# A nanobody on the helix and strands of glutaredoxin

The starting design is a nanobody that lies across a short helix and the neighbouring strands of its target, a glutaredoxin from Gammaproteobacteria.

Target sequence: MRLTLFQRDHCHLCDLAYEVLVAAGVPDFDPVWIDGDAALEALYGMRIPVLRREDTAAELDWPFAADAVRQFLATS

Starting nanobody: QLQLVESGGGLVQAGGSMRLSCAASGSISGYIMGWHRQAPGKQRELVAAIAGDRTAYDDSVKGRFTISRDNTKNTVYLQMNSLKVEDTAVYYCARYDFSYTVEIYWGQGTQVTVSS

A model of the two together, with the target as the first chain:
């Protein structure tokens, strides 16, 4: 399963999201920094950090805890 | 290789409407899609973007332009209403791909000219 974490440089909430993903048992994801990309800033800038499943295009907005992440990944 | 082909541009009077289409040679389902434009002497700038059901717009077009998609036709649309001379530009379709870096696939563009 491919996962993307949309994030920003110098982002405390993004650091917390990383800790939550580790706690949820997610060992790997592709970090994508939105900084300087006009489309990504417009879509995600007020929502980061955002976890996206690349297989379904489903997104999970902050805040989220480990159990919410597990449920999100278990949904087909 | 993915190809994006814009169509629907042309000449229109200020206050008029126009609909652009972007036909993709491959699936757009699950991808972030966008419209950008480049006016003479200016840098290419975002017009609108769509991710799933979420949309975002540049302030200069908000309320006048609507981005939409039809995943079954692999097509993205830009409905442009209340056109202004300032909207004159080449309009480019874009698809964002996320592997380990952000990659953007661009169309060749379609000219929109708004006359007063």
């Amino acid at each position: 399963m491919r996962l993307t974490l949309f994030q920003r440089d110098h982002c405390h909430l993004c650091d917390l999201a990383y800790e939550v993903l580790v706690a949820a048992g997610v060992p790997d994801f592709d970090p994508v920094w939105i900084d300087g990309d006009a489309a990504l800033e417009a879509l995600y800038g007020m929502r980061i950090p955002v976890l996206r499943r690349e297989d379904t295009a489903a997104e999970l907005d902050w805040p989220f805890a480990a159990d919410a992440v597990r449920q999100f990944l278990a949904t087909s | 290789q993915l190809q994006l082909v814009e169509s629907g541009g042309g000449l229109v009077q200020a206050g008029g409407s126009m609909r652009l289409s972007c036909a993709a040679s491959g699936s757009i389902s699950g991808y972030i899609m966008g419209w950008h434009r480049q006016a003479p002497g200016k840098q290419r700038e975002l017009v609108a973007a769509i991710a799933g059901d979420r949309t975002a717009y540049d302030d200069s077009v908000k309320g006048r332009f609507t981005i939409s998609r039809d995943n079954t036709k692999n097509t993205v649309y830009l409905q442009m209403n209340s056109l202004k001379v300032e909207d004159t530009a080449v309009y480019y379709c874009a698809r964002y791909d996320f592997s380990y870096t952000v990659e953007i696939y661009w169309g060749q563009g379609t000219q929109v000219t708004v006359s007063s």

Every structure and every effect on binding described here is computed, not measured. Residues are numbered sequentially along each chain, not by an antibody scheme.

The binder's CDR2 brings Ala49, Ala51 and Ala56 around Leu43 on the target helix, while its framework Leu46 rests on target Ala38 and Ala39. Nearby, binder Arg54 reaches target Glu59 and Asp61. In CDR1, Ile32 leans on the helix and the backbone of Gly30 hydrogen-bonds to target Arg52. From CDR3, Tyr96 hydrogen-bonds to target Asp37, and Phe98 covers a hydrophobic patch formed by target Phe6, Val32 and Leu40.

Each trial changes the binder and is compared with the baseline, the best design up to that point.

## CDR1 and CDR2 around the helix

Trial 1 changes Ile32 to Gly, and the predicted loss is large. The isoleucine lies against target Leu43 and Tyr44, whereas the variant cannot be placed with confidence. Glycine probably leaves a hollow over these hydrophobic side chains and may also loosen the binder's backbone.

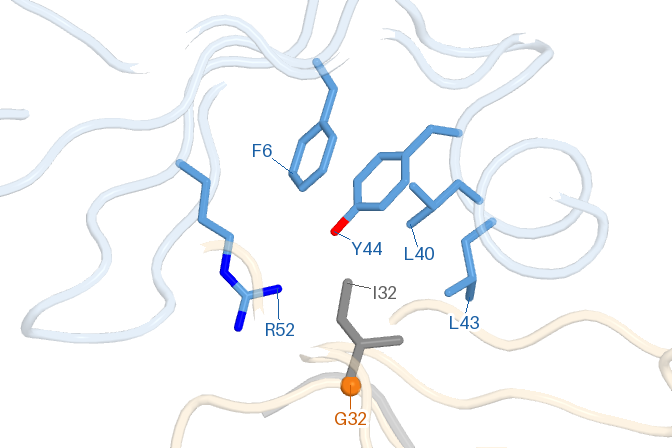
Ile32 to Gly is laid onto the earlier pose, with the old residue gray, the new one orange, and target Phe6, Leu40, Leu43, Tyr44 and Arg52 blue. Here and below, any dashes link polar atoms that lie close in one sampled model; the text follows the consensus of the predictions, so the two can differ.

In trial 2, Ala56 to Ile underperforms in silico. Isoleucine touches target Ala42 and Leu43 just as alanine does, but binder Ala49 comes off Leu43 and binder Arg54 loses its salt bridge to target Asp61. The branched side chain may prop CDR2 away from the surface.

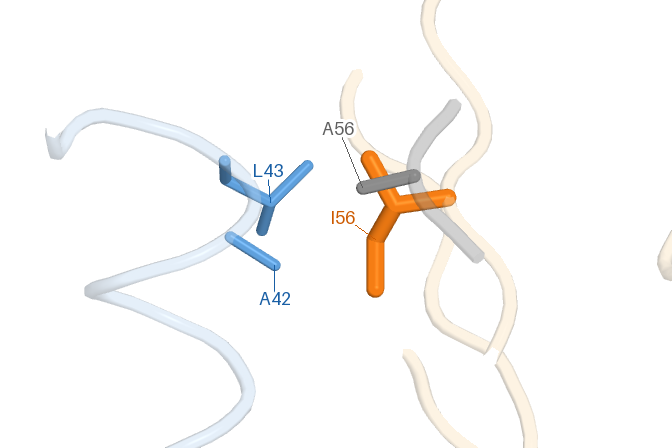
Ala56 to Ile is shown beside target Ala42 and Leu43.

Trial 3 pairs Ala51 to Met with Val102 to Asn and is predicted to bind far worse. In the baseline, the alanine sits on target Leu43 and the CDR3 valine grazes target Val32, Asp37 and Leu40. No reliable arrangement emerges for the variant. Crowding at the helix or a polar amide beside hydrophobic residues could each be responsible.

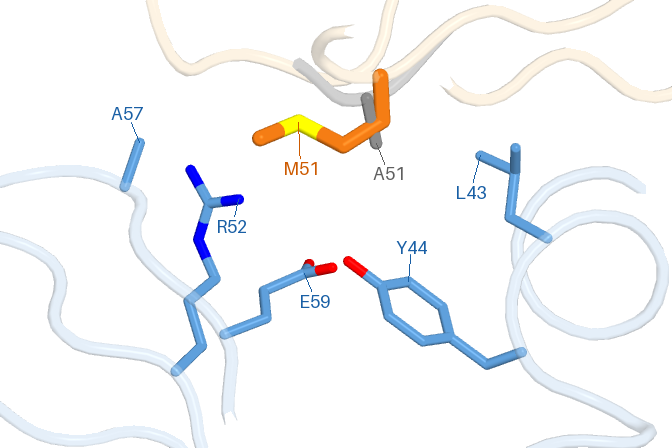
Ala51 to Met appears with target Leu43, Tyr44, Arg52, Ala57 and Glu59.

With Arg54 to Trp in trial 4, predicted binding is greatly reduced. Arginine forms salt bridges with target Glu59 and Asp61 while lying against the like-charged target Arg47. The tryptophan variant has no convincing pose, perhaps because a rigid, neutral ring fits poorly among these charged groups.

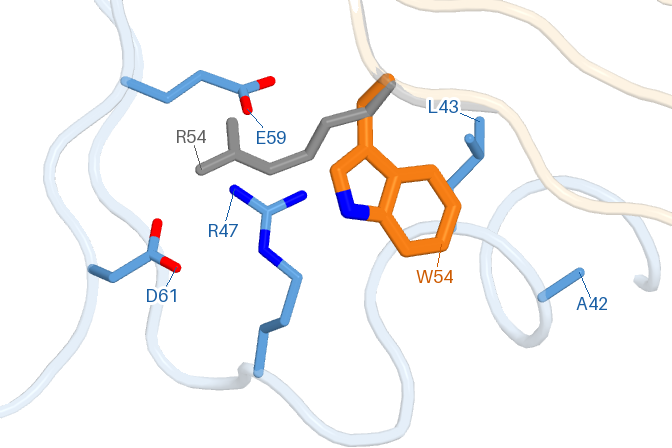
Arg54 to Trp is overlaid on the earlier pose near target Arg47, Glu59 and Asp61.

Trial 5, Arg54 to Lys, leaves predicted binding essentially unchanged. Lysine stays against target Arg47 but makes neither salt bridge, and binder Ile32 slips off target Leu43. The bridges therefore look dispensable, which suggests that tryptophan suffers from its bulk or lack of charge more than from losing those particular pairings.

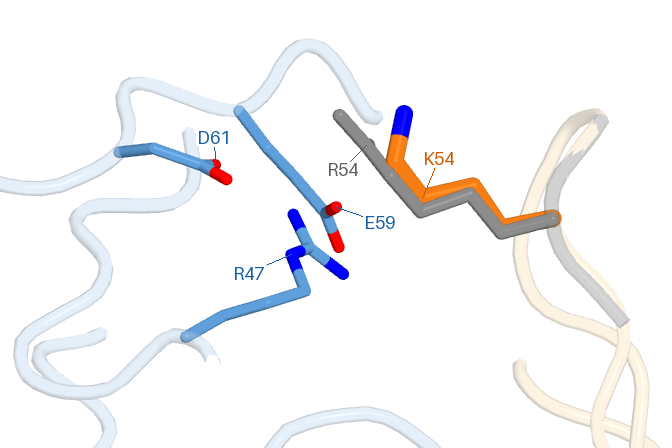
Arg54 to Lys is seen with target Arg47, Glu59 and Asp61.

Ala56 to Gln, in trial 6, brings a large predicted loss. Alanine rests on target Ala42 and Leu43, but with glutamine the binder's placement becomes uncertain. Together with the isoleucine result, this suggests a tight, nonpolar spot where a long polar side chain is especially awkward.

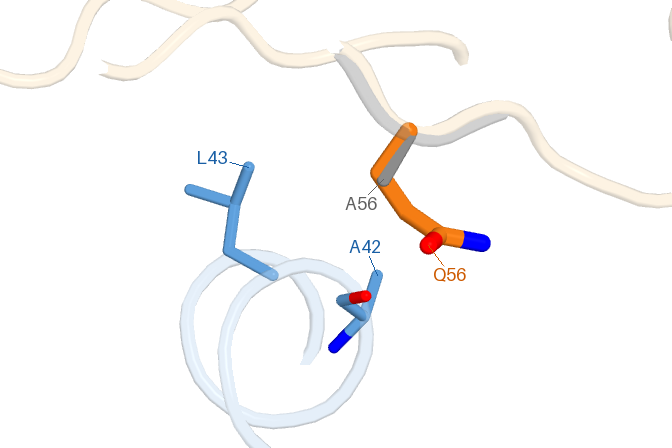
Ala56 to Gln is superimposed on the earlier pose beside target Ala42 and Leu43.

Trial 7 combines Tyr31 to Ser with Ala51 to Ile and underperforms badly in silico. The tyrosine only brushes target Arg52, while the alanine meets target Leu43; the variant gives no trustworthy pose. Crowding at binder position 51 is again plausible, although the tyrosine could matter for the shape of CDR1.

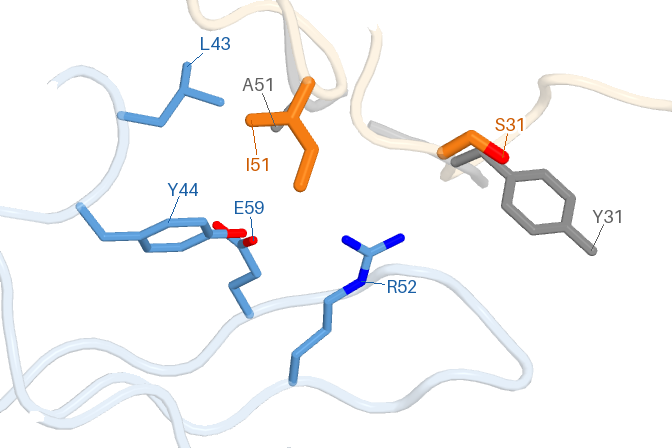
Ala51 to Ile and Tyr31 to Ser are drawn with target Leu43, Tyr44, Arg52 and Glu59.

Trial 8 changes Ala56 to Gly and Tyr96 to Val, and predicted binding falls sharply. It removes both the methyl group facing target Ala42 and Leu43 and the phenol that covers target Ala39 and hydrogen-bonds to Asp37. The modelled complex is unreliable, and either removal might account for that.

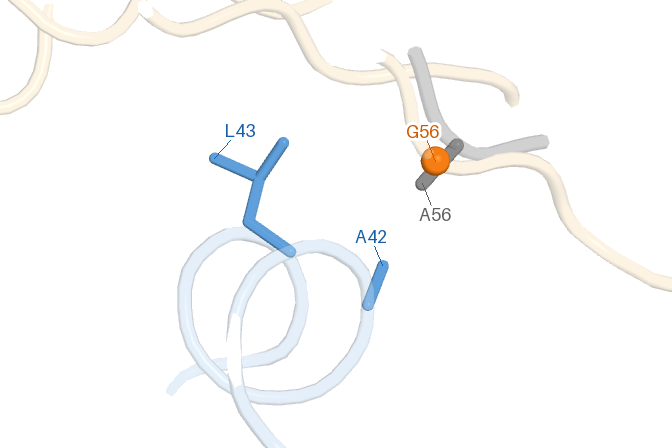
Ala56 to Gly is shown with target Ala42 and Leu43.

## CDR3 and the patch beside the helix

In trial 9, Ile32 to Leu together with Phe98 to His is predicted to bind worse. Leucine keeps target Leu43 but misses Tyr44. Histidine retains target Phe6 and Val32, adds Thr4 and hydrogen-bonds to Glu54, yet gives up Leu40 and the backbone hydrogen bond to Arg2. The polar contacts apparently do not repay the lost packing, though the cost cannot be assigned to one change.

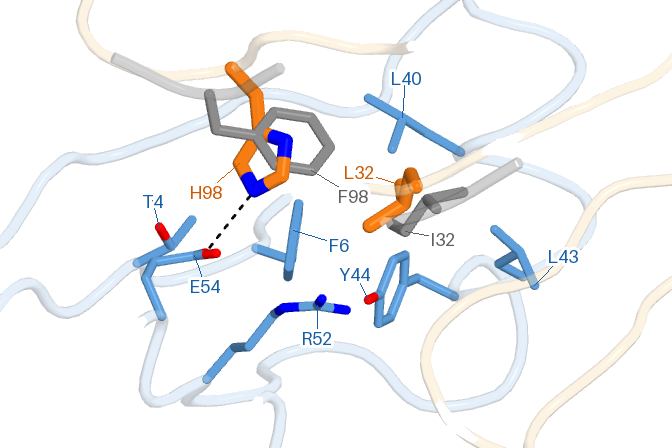
Phe98 to His and Ile32 to Leu appear among target Thr4, Phe6, Leu40, Leu43, Tyr44 and Glu54.

Phe98 to Tyr, in trial 10, performs about like the baseline in silico. The ring still covers target Phe6 and Val32, although the Leu40 contact and the backbone bond to Arg2 disappear. This patch seems able to accommodate an added hydroxyl.

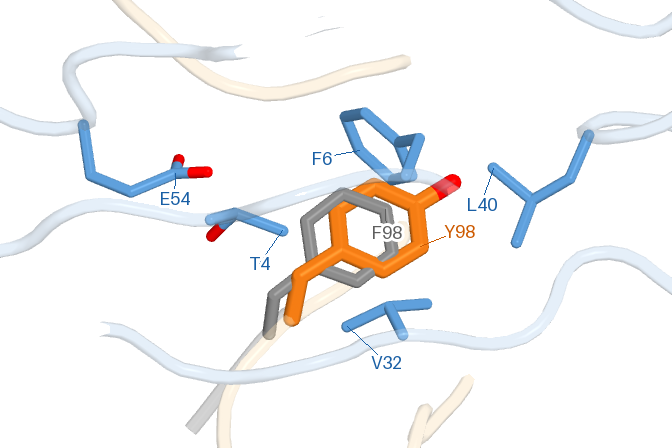
Phe98 to Tyr is drawn with target Thr4, Phe6, Val32, Leu40 and Glu54.

Trial 11 changes Phe98 to Arg, for a predicted loss. Arginine leaves target Phe6, Val32 and Leu40 and forms a salt bridge with Glu54, close to the positive charge of target Arg2. An ion pair with a repulsive neighbour is probably a poor exchange for buried hydrophobic surface.

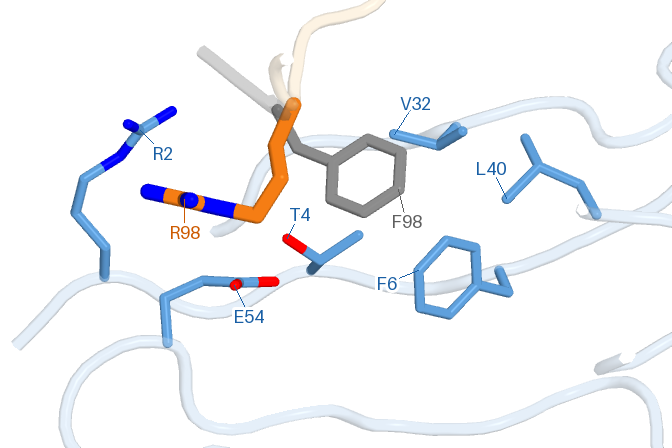
Phe98 to Arg is shown among target Arg2, Thr4, Phe6, Val32, Leu40 and Glu54.

Ile32 to Trp with Phe98 to Val, in trial 12, is predicted to bind much worse. The original side chains cover the target helix and the patch around target Phe6, respectively, and the new contacts cannot be read reliably. Tryptophan may be too large for its site, valine too short for the other, or both.

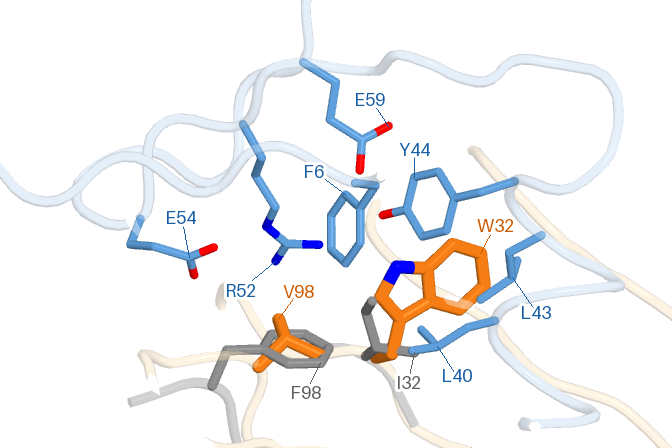
Phe98 to Val and Ile32 to Trp are laid onto the earlier pose near target Phe6, Leu40, Leu43 and Tyr44.

Trial 13 combines Ser99 to Thr with Val102 to Ile and outperforms the baseline in silico. Threonine, like serine, only skims target Arg2 and Asp30. Isoleucine settles against target Val32, Asp37 and Leu40, which valine scarcely reaches, while binder Ile32 loses target Leu43. The extra carbon at position 102 plausibly fills a gap, but neither change is tested alone. Both are carried forward.

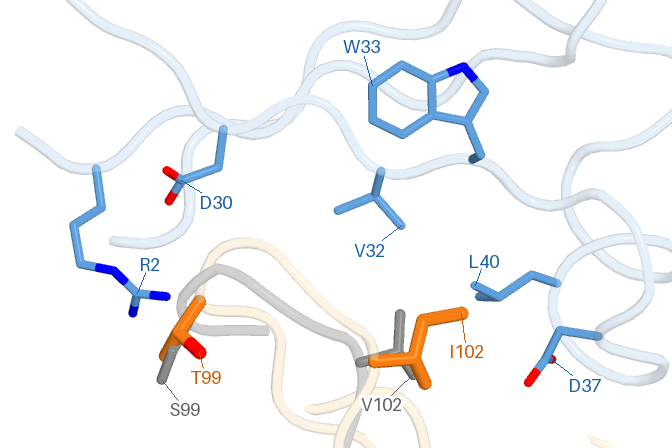
Val102 to Ile and Ser99 to Thr are seen with target Arg2, Asp30, Val32, Trp33, Asp37 and Leu40.

From this new baseline, trial 14 changes Ile32 to Glu and Ile102 to Asn, with a large predicted loss. The first isoleucine now lies on target Tyr44 and Arg52, the second on target Val32, Asp37 and Leu40. The variant finds no dependable pose. Burying polar groups means stripping away their water, a cost that may go unrepaid at either site.

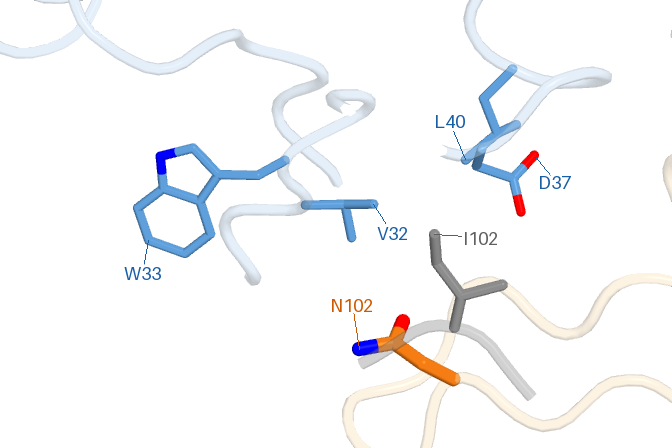
Ile102 to Asn is overlaid on the earlier pose beside target Val32, Trp33, Asp37 and Leu40.

## Around target Arg52

Predicted binding is improved in trial 15 by Gly30 to Thr. The backbone hydrogen bond to target Arg52 survives, and the new side chain reaches target Thr56 and Ala57. That added surface seems to outweigh a lost contact between binder Ala49 and target Ala39. Thr30 joins the baseline.

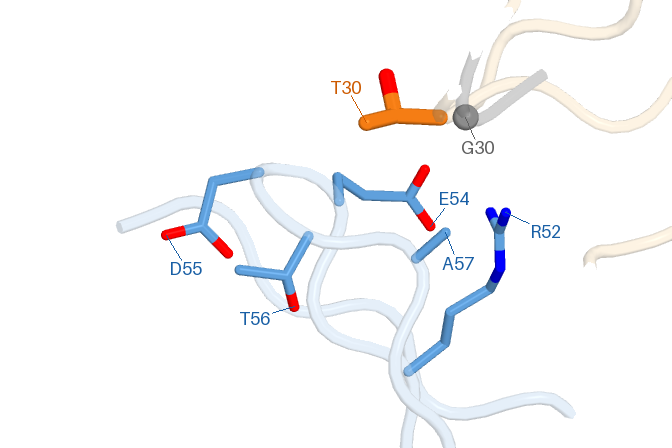
Gly30 to Thr appears with target Arg52, Glu54, Asp55, Thr56 and Ala57.

Trial 16, Ala51 to Asp, is predicted to bind worse. Aspartate keeps alanine's contact with target Leu43 and adds a hydrogen bond to Tyr44 and a salt bridge to Arg52. However, it also approaches target Glu59, and binder Ile32 trades target Arg52 for Leu43. Charge repulsion and partial burial of the carboxylate probably cost more than the new bonds return.

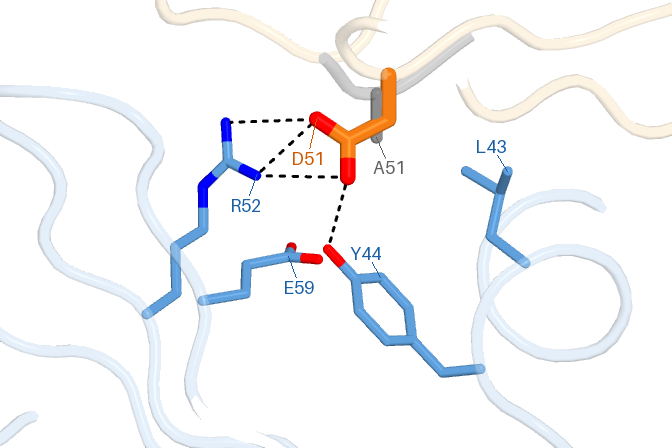
Ala51 to Asp is drawn with target Leu43, Tyr44, Arg52 and Glu59.

## CDR3 and CDR1 over the strands

In trial 17, Phe98 to Leu makes no appreciable difference to predicted binding. Leucine keeps target Phe6 and the backbone bond to Arg2 but falls short of Val32 and Leu40, while binder Ala49 regains target Ala39. Hydrophobic bulk thus seems to matter more than aromaticity here. The baseline retains phenylalanine.

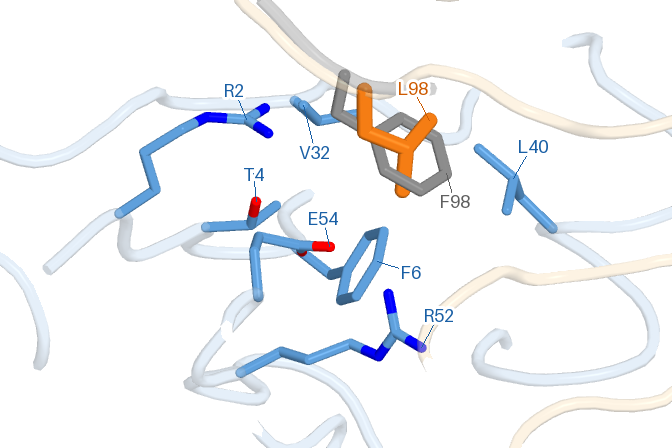
Phe98 to Leu is shown near target Arg2, Thr4, Phe6, Val32 and Leu40.

Thr101 to Gly, in trial 18, gives a predicted gain and is kept. Threonine has no consistent contact, and glycine merely grazes target Val32, so direct contacts do not explain the result. Nearby, binder Phe98 picks up target Thr4 and loses its backbone bond to Arg2, and binder Tyr100 leaves target Asp30. Glycine's backbone freedom may let CDR3 settle differently.

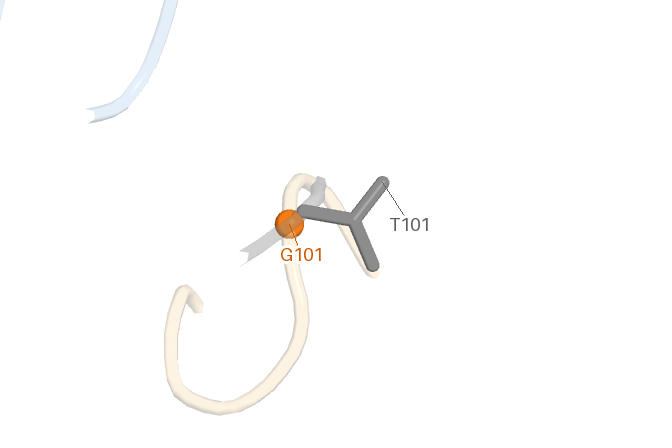
Thr101 to Gly is shown with no target residue near enough to draw.

Trial 19 changes Ser29 to Ala, and predicted binding is about the same. Either residue makes only glancing contact with target Ala57, so the hydroxyl appears to contribute little. Serine stays.

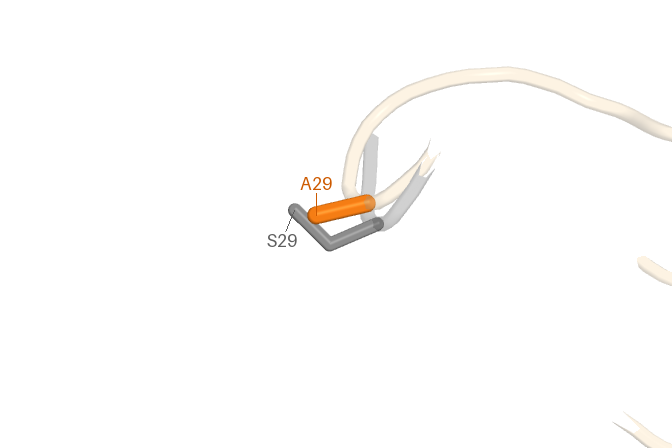
Ser29 to Ala appears without target residues, none being close enough to include.

## What the glutaredoxin surface asks for

The best design overall comes from trial 18. It carries Gly30 to Thr, Ser99 to Thr, Thr101 to Gly and Val102 to Ile, has a confidently modelled interface, and is predicted to bind far better than the start.

Final nanobody: QLQLVESGGGLVQAGGSMRLSCAASGSISTYIMGWHRQAPGKQRELVAAIAGDRTAYDDSVKGRFTISRDNTKNTVYLQMNSLKVEDTAVYYCARYDFTYGIEIYWGQGTQVTVSS

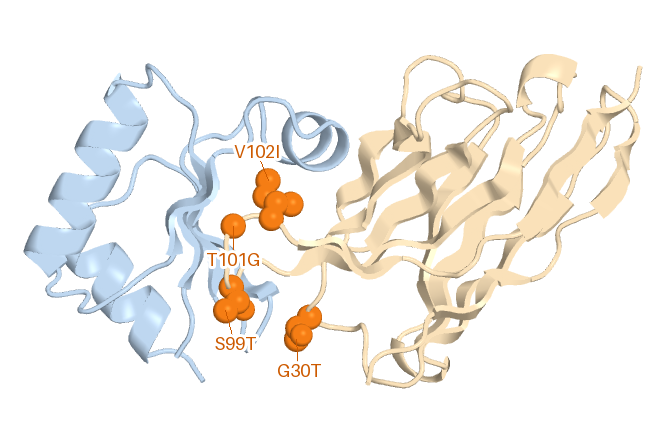
The whole final complex has the target in pale blue, the binder in pale orange, and side chains that differ from the start as orange spheres.

The predictions favor a close, largely nonpolar fit over the target helix. Binder Ala49, Ala51 and Ala56 surround target Leu43, flanked by binder Ile32 on target Tyr44 and Arg52 and by binder Leu46 and Tyr96 on target Ala39. Alanine is the best residue seen at positions 51 and 56, as isoleucine is at 32.

Over target Phe6, Val32 and Leu40, they favor substantial hydrophobic side chains from CDR3: Phe at 98, with Tyr or Leu comparable, and Ile at 102, introduced alongside Thr99. Glycine is preferred at 101, and threonine at binder position 30 extends the interface to target Thr56 and Ala57.

Polar contacts look more negotiable. Lys can stand in for binder Arg54, whose salt bridges are absent from the final model, where binder Asp97 and Thr99 engage target Arg2. The predictions argue against enlarging binder positions 51 or 56, stripping the side chain from 32, placing Trp at 54, or putting charge at 51 or 98, even when that charge finds a salt bridge.